The binder, an antibody Fv, covered a mostly helical patch on a DUF2000 domain-containing protein from Actinomycetes. Exposed arginines and acidic side chains lay there beside nonpolar and aromatic ones, and the antibody met them with its heavy-chain CDR-H3 and its light-chain loops.

Target sequence: MQTKVALVLREDLPTAHAANTSAVLALSLGGRIGDSVGRDGEDASGGVHPGLNTHPIPVLTASAQELHLLLERARTTEGVQFVSLTETARRARDYEDYLTDLKATGAEELEYLGVIVHGPRSSVSRLTRRFSLL

Starting design: VH: EVQLLESGGGLVQPGGSLRLTCATSGFDISKTTMSWVRQAPGKGLEWVSSYSGDDDSKYYADSVKGRFTISRDNSKSTLSLHMNSLRAEDSALYFCAKSLPGLLFPMGFDSWGQGTLVTVSS VL: DIQMTQSPSTLSASVGDRVTITCRASQSISYSLAWYQQKPGKAPKLLIYTADTLYSGVPSRFSGSGSGTEFTLTISSLQPDDFATYYCQHYTSYPYTFGQGTKVEIK

Modelled complex:
């Protein structure tokens, strides 16, 4: 209730990349925050459904430059966590190659595909209110 | 050293069936996205079908959907394509191809067999 | 479905020439593009993946560039071994599609 999640994708992604980026970022964030999954449910036939994420996740769009600025602001905003995905990850053959390539890439050279943020509701809203829904 | 070897091509009448097999070695087929790509005589390359290494999902080009079935036998390291209701436009050299692995998605085809020829004629 | 269009269809060149082949996607594929070389009677060989990454063992005279919808394969100084047909291919999502090919011939 006091916190908010928002997902911001680069505006020009192919549909498959937007879907994959969203899934990767949401899963990565889920591993970093606690209390994100609700109780299991049961349908009318007695079938068990594993619990779902309880945070609303608006999906927004931004330009490549706006994603850079979002990350700069998020890094300096108290209580905000984030995960980012870059073309460096999409181009990599495995995780070790990703880490190697990332280390060789300067901050101004990074091409962000998306960012997910979590933190105090007011902070996340302030960081993301200028972006349009997908 | 990755090796891919296709077999099972031949001459068949329209409406007939064939089973293509790709024998593989030098990599773990159970973790690898595998594909069939065909080339009609004097024509370009056409993707036909893929078998996902991660989750056993199967994908088909619209031109073959409902007629072709891709399958994988991990214990024998083989990929198969069962082709039914064959048409003249299915005549082609059929290649087996292996995707280059990617962190997020499989990437381009880094290894190819030499192909097996399928001729559909009345 | 994403269509890939190559130009030119045929290109005549001499050994030593700089050769440029263009590939256009009908919608953005970001960097998810591969280039292949195919010689008559042979299987295709991967040259470049991720639009501009040279595959292992491919001579450095080959290079790729572009992103989004416009891509280029360049051969900086054409060699006798480079006379072949070249294909681009996207791997963004299924179905995968290839360009129609560019045949590079001896002038």

Residues are numbered sequentially along each chain, not by an antibody numbering scheme. All structures and changes in binding came from computation, not from experiment.

At the start, heavy-chain L103 and L104 lay against a nonpolar surface that included target L85, A89, Y95 and Y98. The light chain reached from target P14 and H17, past E87 and E111, to R91 and R93. Each trial edited the best design so far, called the working design.

## Trial 1: CDR-H3 and the light chain

Heavy-chain G102D with light-chain S28Y, Y49G and D52E was expected to reduce affinity sharply. The variant could not be placed reliably on the target, so its contacts were unknown. Previously, heavy-chain G102 had grazed target A92 and R93, light-chain Y49 had rested on R93, and light-chain D52 had formed a salt bridge with R91. Losing the ring or stiffening the loop could have been costly, but no edit could be singled out. The starting design was retained.

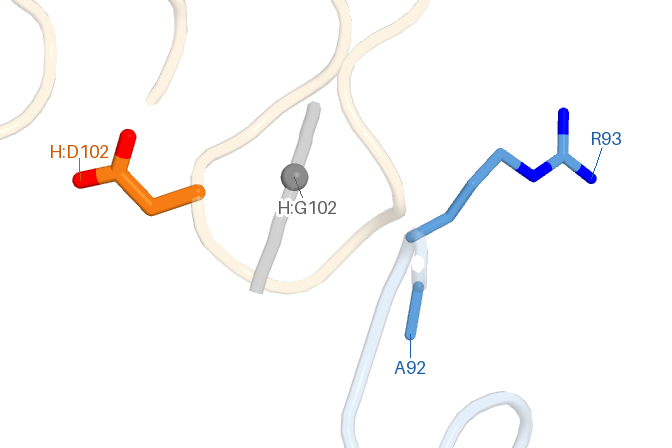
Heavy-chain G102D, laid onto the earlier pose near target A92 and R93, with the old side chain gray, the new one orange and target residues blue. These views use one predicted model apiece and draw its polar contacts as dashes; only those that persist from model to model count as bonds in the text.

## Trial 2: Heavy-chain 107

Heavy-chain M107F was expected to enhance affinity. The methionine in CDR-H3 had leaned on target R93 alone, whereas phenylalanine spread across R91, A92 and R93. Heavy-chain L103 also gained a backbone-to-backbone hydrogen bond with R93. A flat ring can stack against arginine side chains, and this broader support probably steadied the loop. The variant became the working design.

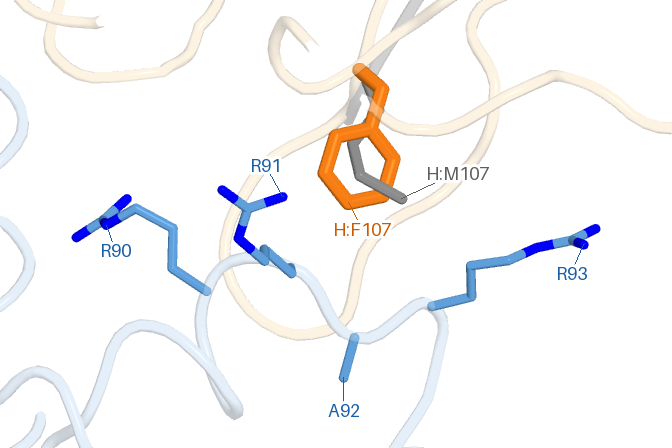
Heavy-chain M107F beside target R90, R91, A92 and R93.

## Trial 3: Edits in all light-chain CDRs and CDR-H3

Predicted binding was stronger with heavy-chain P101T and light-chain S32D, T53K and T92V. Light-chain D32 kept the serine's hydrogen bond to target H17 and added a salt bridge with R90. Light-chain K53, where threonine had only brushed target R91, hydrogen-bonded to that residue's backbone and paired with D101. Light-chain V92 covered target P14 and H17 as before, and heavy-chain position 101 remained marginal.

The new charge pairs offered a plausible explanation, although neither was tested alone. All four edits were carried forward.

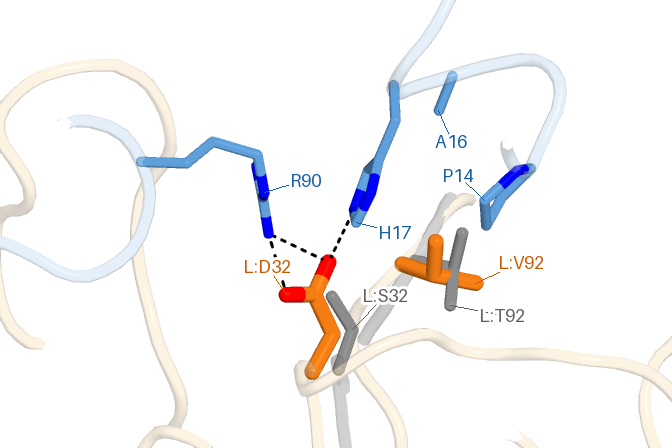
Light-chain T92V and S32D with target P14, A16, H17 and R90.

## Trial 4: Exchanging charges on the light chain

The variant with heavy-chain G102H and light-chain S30R, K53T and S56A was expected to be a weaker binder. Light-chain S30 had touched target P14 and hydrogen-bonded to E87. Arginine there formed salt bridges with target D12, E87 and E111, but came near the like-charged R10. Meanwhile, reverting light-chain K53 removed its links to target R91 and D101, and the other edited positions stayed peripheral. The lost lysine contacts or the repulsion may have outweighed the new pairs. The edits were dropped.

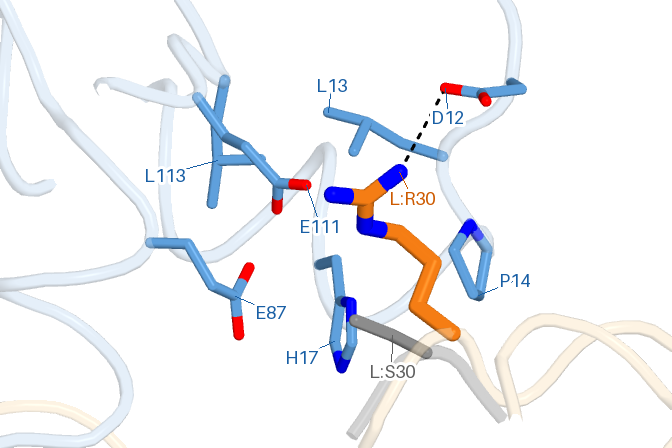
Light-chain S30R among target D12, P14, H17, E87 and E111.

## Trial 5: CDR-H3 and CDR-L1

Heavy-chain L100A and F107M, together with light-chain Y31P and D32N, made predicted binding much weaker. No dependable bound structure emerged. The edits removed the heavy-chain ring over target R91 to R93, the light-chain tyrosine against E87, R91 and E111, and the light-chain charge paired with R90. Any of these losses could have contributed, and the working design stood.

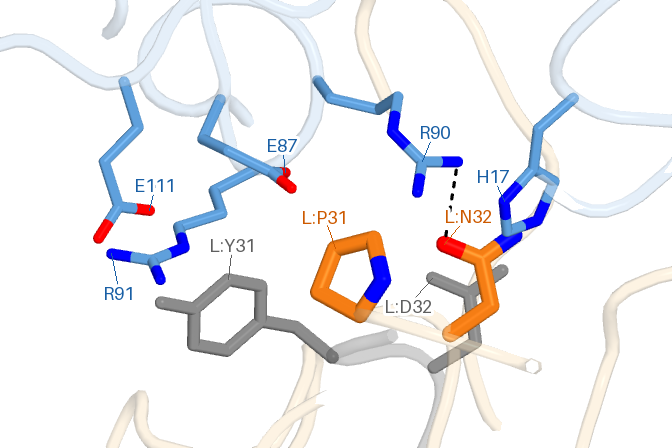
Light-chain Y31P and D32N near target H17, E87, R90, R91 and E111.

## Trial 6: Light-chain 55

Light-chain Y55E left predicted binding essentially unchanged. Neither side chain at this CDR-L2 position held a lasting contact with the target, so the new charge apparently had no partner. The edit was not kept.

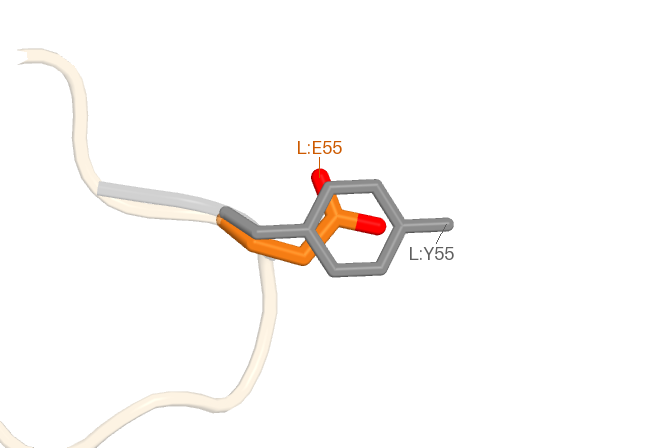
Light-chain Y55E, with no target residue close enough to be drawn.

## Trial 7: Around CDR-L2, and CDR-L3

A large drop in affinity was expected from light-chain Y49E, T50M, D52W and V92Y. Glutamate at framework position 49 hardly reached target R93, on which the tyrosine had rested. Light-chain M50 still lay against target R91 but lacked the threonine's hydrogen bonds, and light-chain W52 lost the salt bridge to it. Heavy-chain L103 also slipped off target A89 and Y98.

Light-chain Y92 added contact with target R90 and a backbone hydrogen bond to H17, but this apparently could not offset the loosened hold on R91 and R93. The variant was set aside.

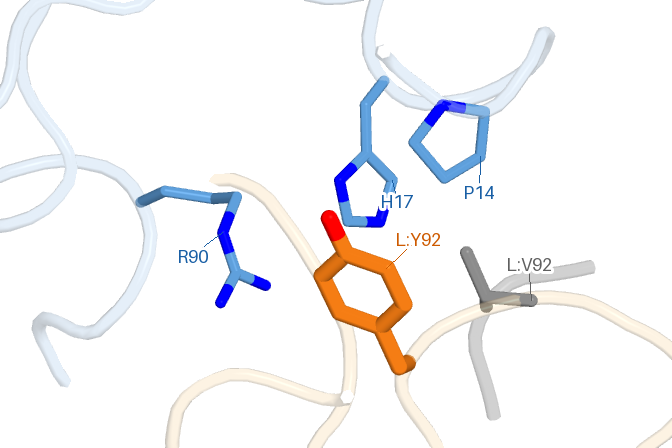
Light-chain V92Y against target P14, H17 and R90.

## Trial 8: Heavy-chain 54

Heavy-chain D54G was expected to have little effect on affinity. This CDR-H2 position made no persistent target contact before or after the edit, which probably explained the indifference. The working design kept its aspartate.

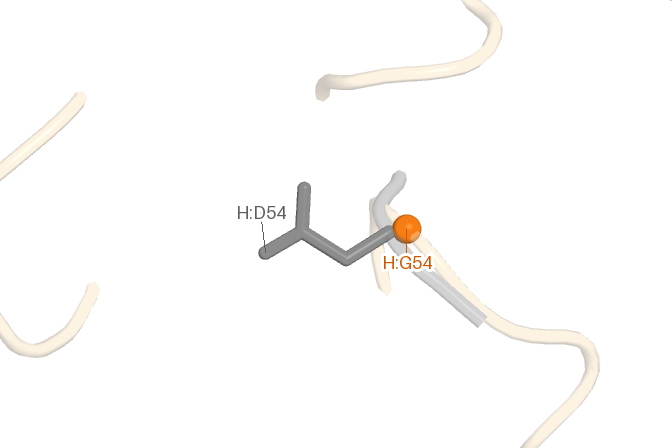
Heavy-chain D54G, with no target residue within drawing range.

## Trial 9: Light-chain 31

With light-chain Y31D, the design was expected to be a much weaker binder. The tyrosine had lain against target E87, R91 and E111 and hydrogen-bonded to E111. Aspartate traded all this for salt bridges with R90 and R91. Light-chain S30 also lost its hydrogen bond to target E87, and light-chain Y49 left R93.

This single edit showed that new salt bridges need not improve a prediction. Aspartate probably filled the space poorly, and it put a negative charge near the target's glutamates. The tyrosine stayed.

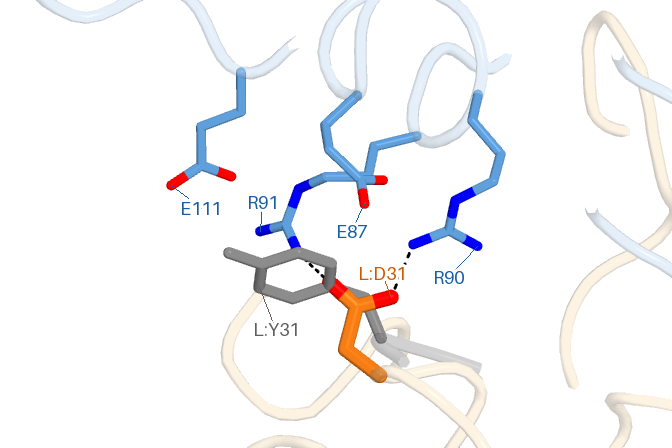
Light-chain Y31D among target E87, R90, R91 and E111.

## Trial 10: CDR-H3 and CDR-L2

Predicted binding was far weaker after heavy-chain G102P and L103E with light-chain K53R and S56V. The variant had no trustworthy placement. Heavy-chain L103 had nestled against target A89, D94, Y95 and Y98, with backbone hydrogen bonds to A92 and R93. Glutamate would be costly to bury there, and a neighbouring proline could distort the loop, though both explanations were inferences from the earlier structure. None of the edits was retained.

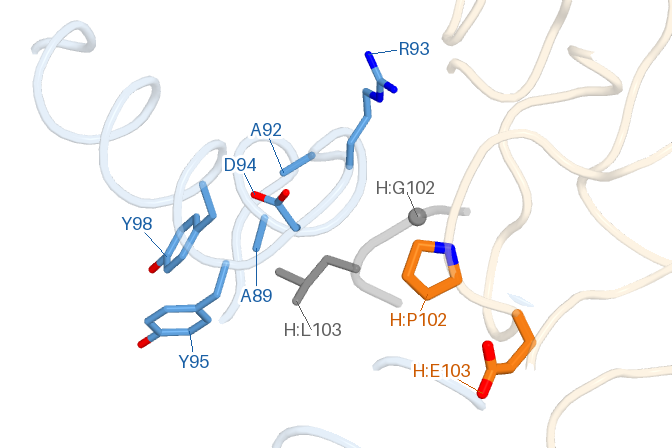
Heavy-chain L103E and G102P, laid onto the earlier pose by target A89, A92, R93, D94, Y95 and Y98.

## Trial 11: Side-chain size in CDR-H3 and CDR-L1

Heavy-chain T101Q and L104A with light-chain S28W and S30M gave about the same predicted binding. The alanine gave up the leucine's contacts with target V24, L85 and R90, and heavy-chain L103 lost part of its hold. Light-chain M30 dropped the hydrogen bond to target E87 but extended over P14, H17 and R90. Heavy-chain Q101 and light-chain W28 made little or no contact. Gains and losses may have cancelled, and the working design was unchanged.

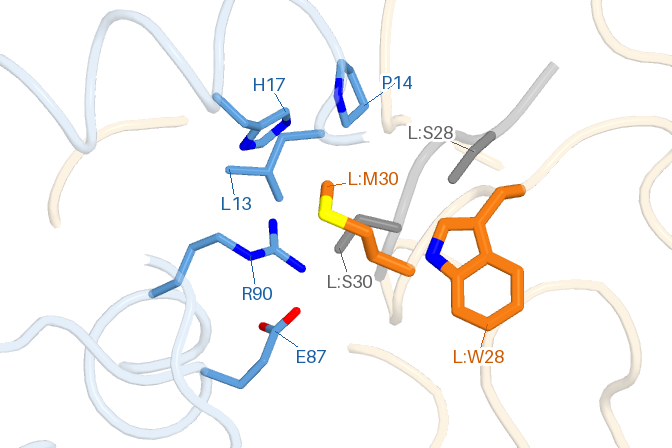
Light-chain S30M and S28W near target L13, P14, H17, E87 and R90.

## Trial 12: Heavy-chain 105

Heavy-chain F105Y was not expected to shift affinity appreciably. The phenylalanine had met target H17 and N20 in the starting design, but by now only skimmed R90. Tyrosine reached N20 without evident benefit and was not adopted.

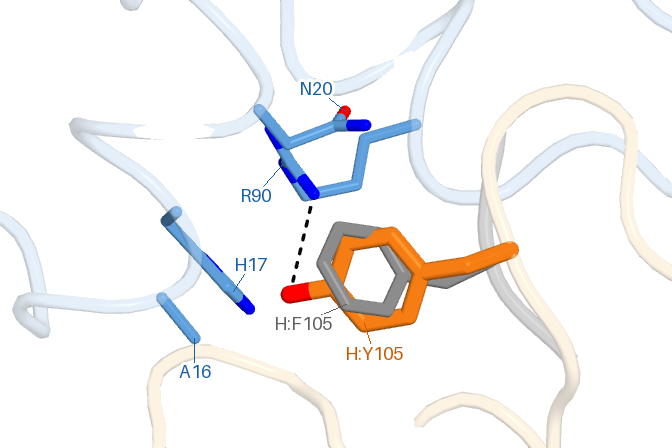
Heavy-chain F105Y near target A16, H17, N20 and R90.

## Trial 13: Heavy-chain 105 again

Heavy-chain F105G was expected to yield a stronger binder. Glycine made no stable target contact, but neighbouring heavy-chain L104 regained contact with target A89. Since neither ring seemed to contribute much, removing the bulk or freeing the backbone may have let CDR-H3 settle better. This became the working design.

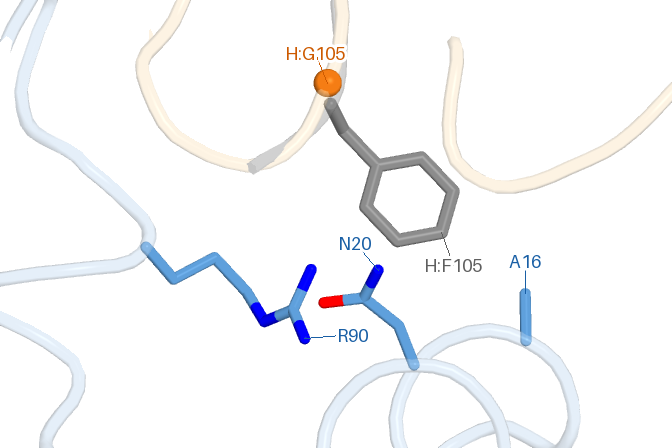
Heavy-chain F105G near target A16, N20 and R90.

## Trial 14: Light-chain 28

Predicted binding hardly moved with light-chain S28Y. The serine had only grazed target P14, whereas tyrosine rested on it and hydrogen-bonded to R10. Light-chain S30 lost its own contact with P14, so the exchange may have been roughly even. The serine was retained.

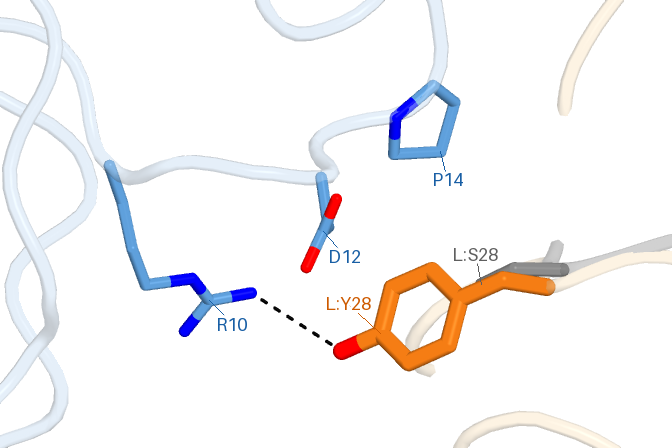
Light-chain S28Y with target R10, D12 and P14.

## Trial 15: CDR-H3 and CDR-L3

Heavy-chain L103E, L104N and F107Y with light-chain V92N were expected to reduce affinity greatly. The complex could not be modelled with confidence. These edits added polarity to side chains that had covered target L85, the stretch from A89 to Y95, Y98, P14 and H17. Loss of nonpolar contact was a likely cause, but the blame could not be divided. The edits were discarded.

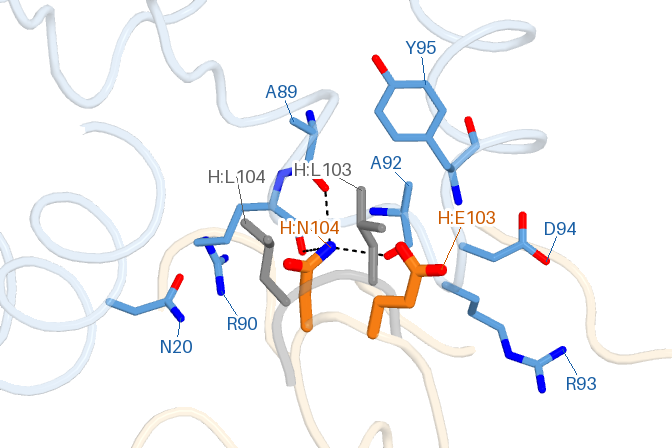
Heavy-chain L103E and L104N near target N20, A89, R90, A92, R93, D94 and Y95.

## Trial 16: Light-chain 30

Light-chain S30G made no clear difference to predicted binding. Glycine lost the hydrogen bond to target E87 and only brushed P14 and H17, suggesting that the serine's contacts were dispensable. The edit was not carried forward.

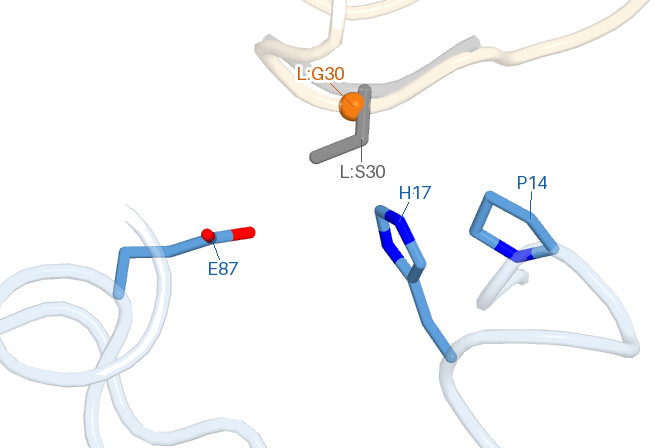
Light-chain S30G near target P14, H17 and E87.

## The resulting design

The best design overall came from trial 13, carrying heavy-chain P101T, F105G and M107F and light-chain S32D, T53K and T92V. Its interface was modelled with confidence, and it was expected to be a much stronger binder than the starting design.

Final design: VH: EVQLLESGGGLVQPGGSLRLTCATSGFDISKTTMSWVRQAPGKGLEWVSSYSGDDDSKYYADSVKGRFTISRDNSKSTLSLHMNSLRAEDSALYFCAKSLTGLLGPFGFDSWGQGTLVTVSS VL: DIQMTQSPSTLSASVGDRVTITCRASQSISYDLAWYQQKPGKAPKLLIYTADKLYSGVPSRFSGSGSGTEFTLTISSLQPDDFATYYCQHYVSYPYTFGQGTKVEIK

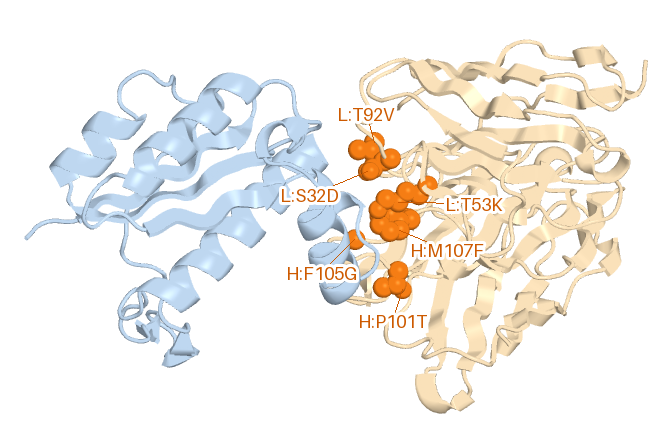
The final complex, with the target pale blue, the binder pale orange and side chains that differ from the start as orange spheres.

## What this target wants

The predictions favored a nonpolar CDR-H3, with heavy-chain L103 against target A89, Y95 and Y98 and its backbone bonded to A92 and R93. Heavy-chain L104 covered target L85, A89 and R90, although alanine was tolerated in one combination. Single edits supported phenylalanine at heavy-chain 107, over target R91 to R93, and glycine at heavy-chain 105.

On the light chain, the clearest preference was for Y31 against target E87, R91 and E111. Combined edits also pointed to light-chain Y49 on target R93, the polar T50 and acidic D52 at R91, and the basic K53 toward D101. Light-chain D32 and V92 met target H17, though the aspartate's salt bridge with R90 did not persist in the final model. Heavy-chain 54 and light-chain 28, 30 and 55 tolerated the single edits tried.

The predictions argued against aspartate at light-chain 31 and, less directly, against charge at heavy-chain 103 or stripping away the partners of target R91 and R93. Added salt bridges appeared to help when existing close contacts were largely preserved.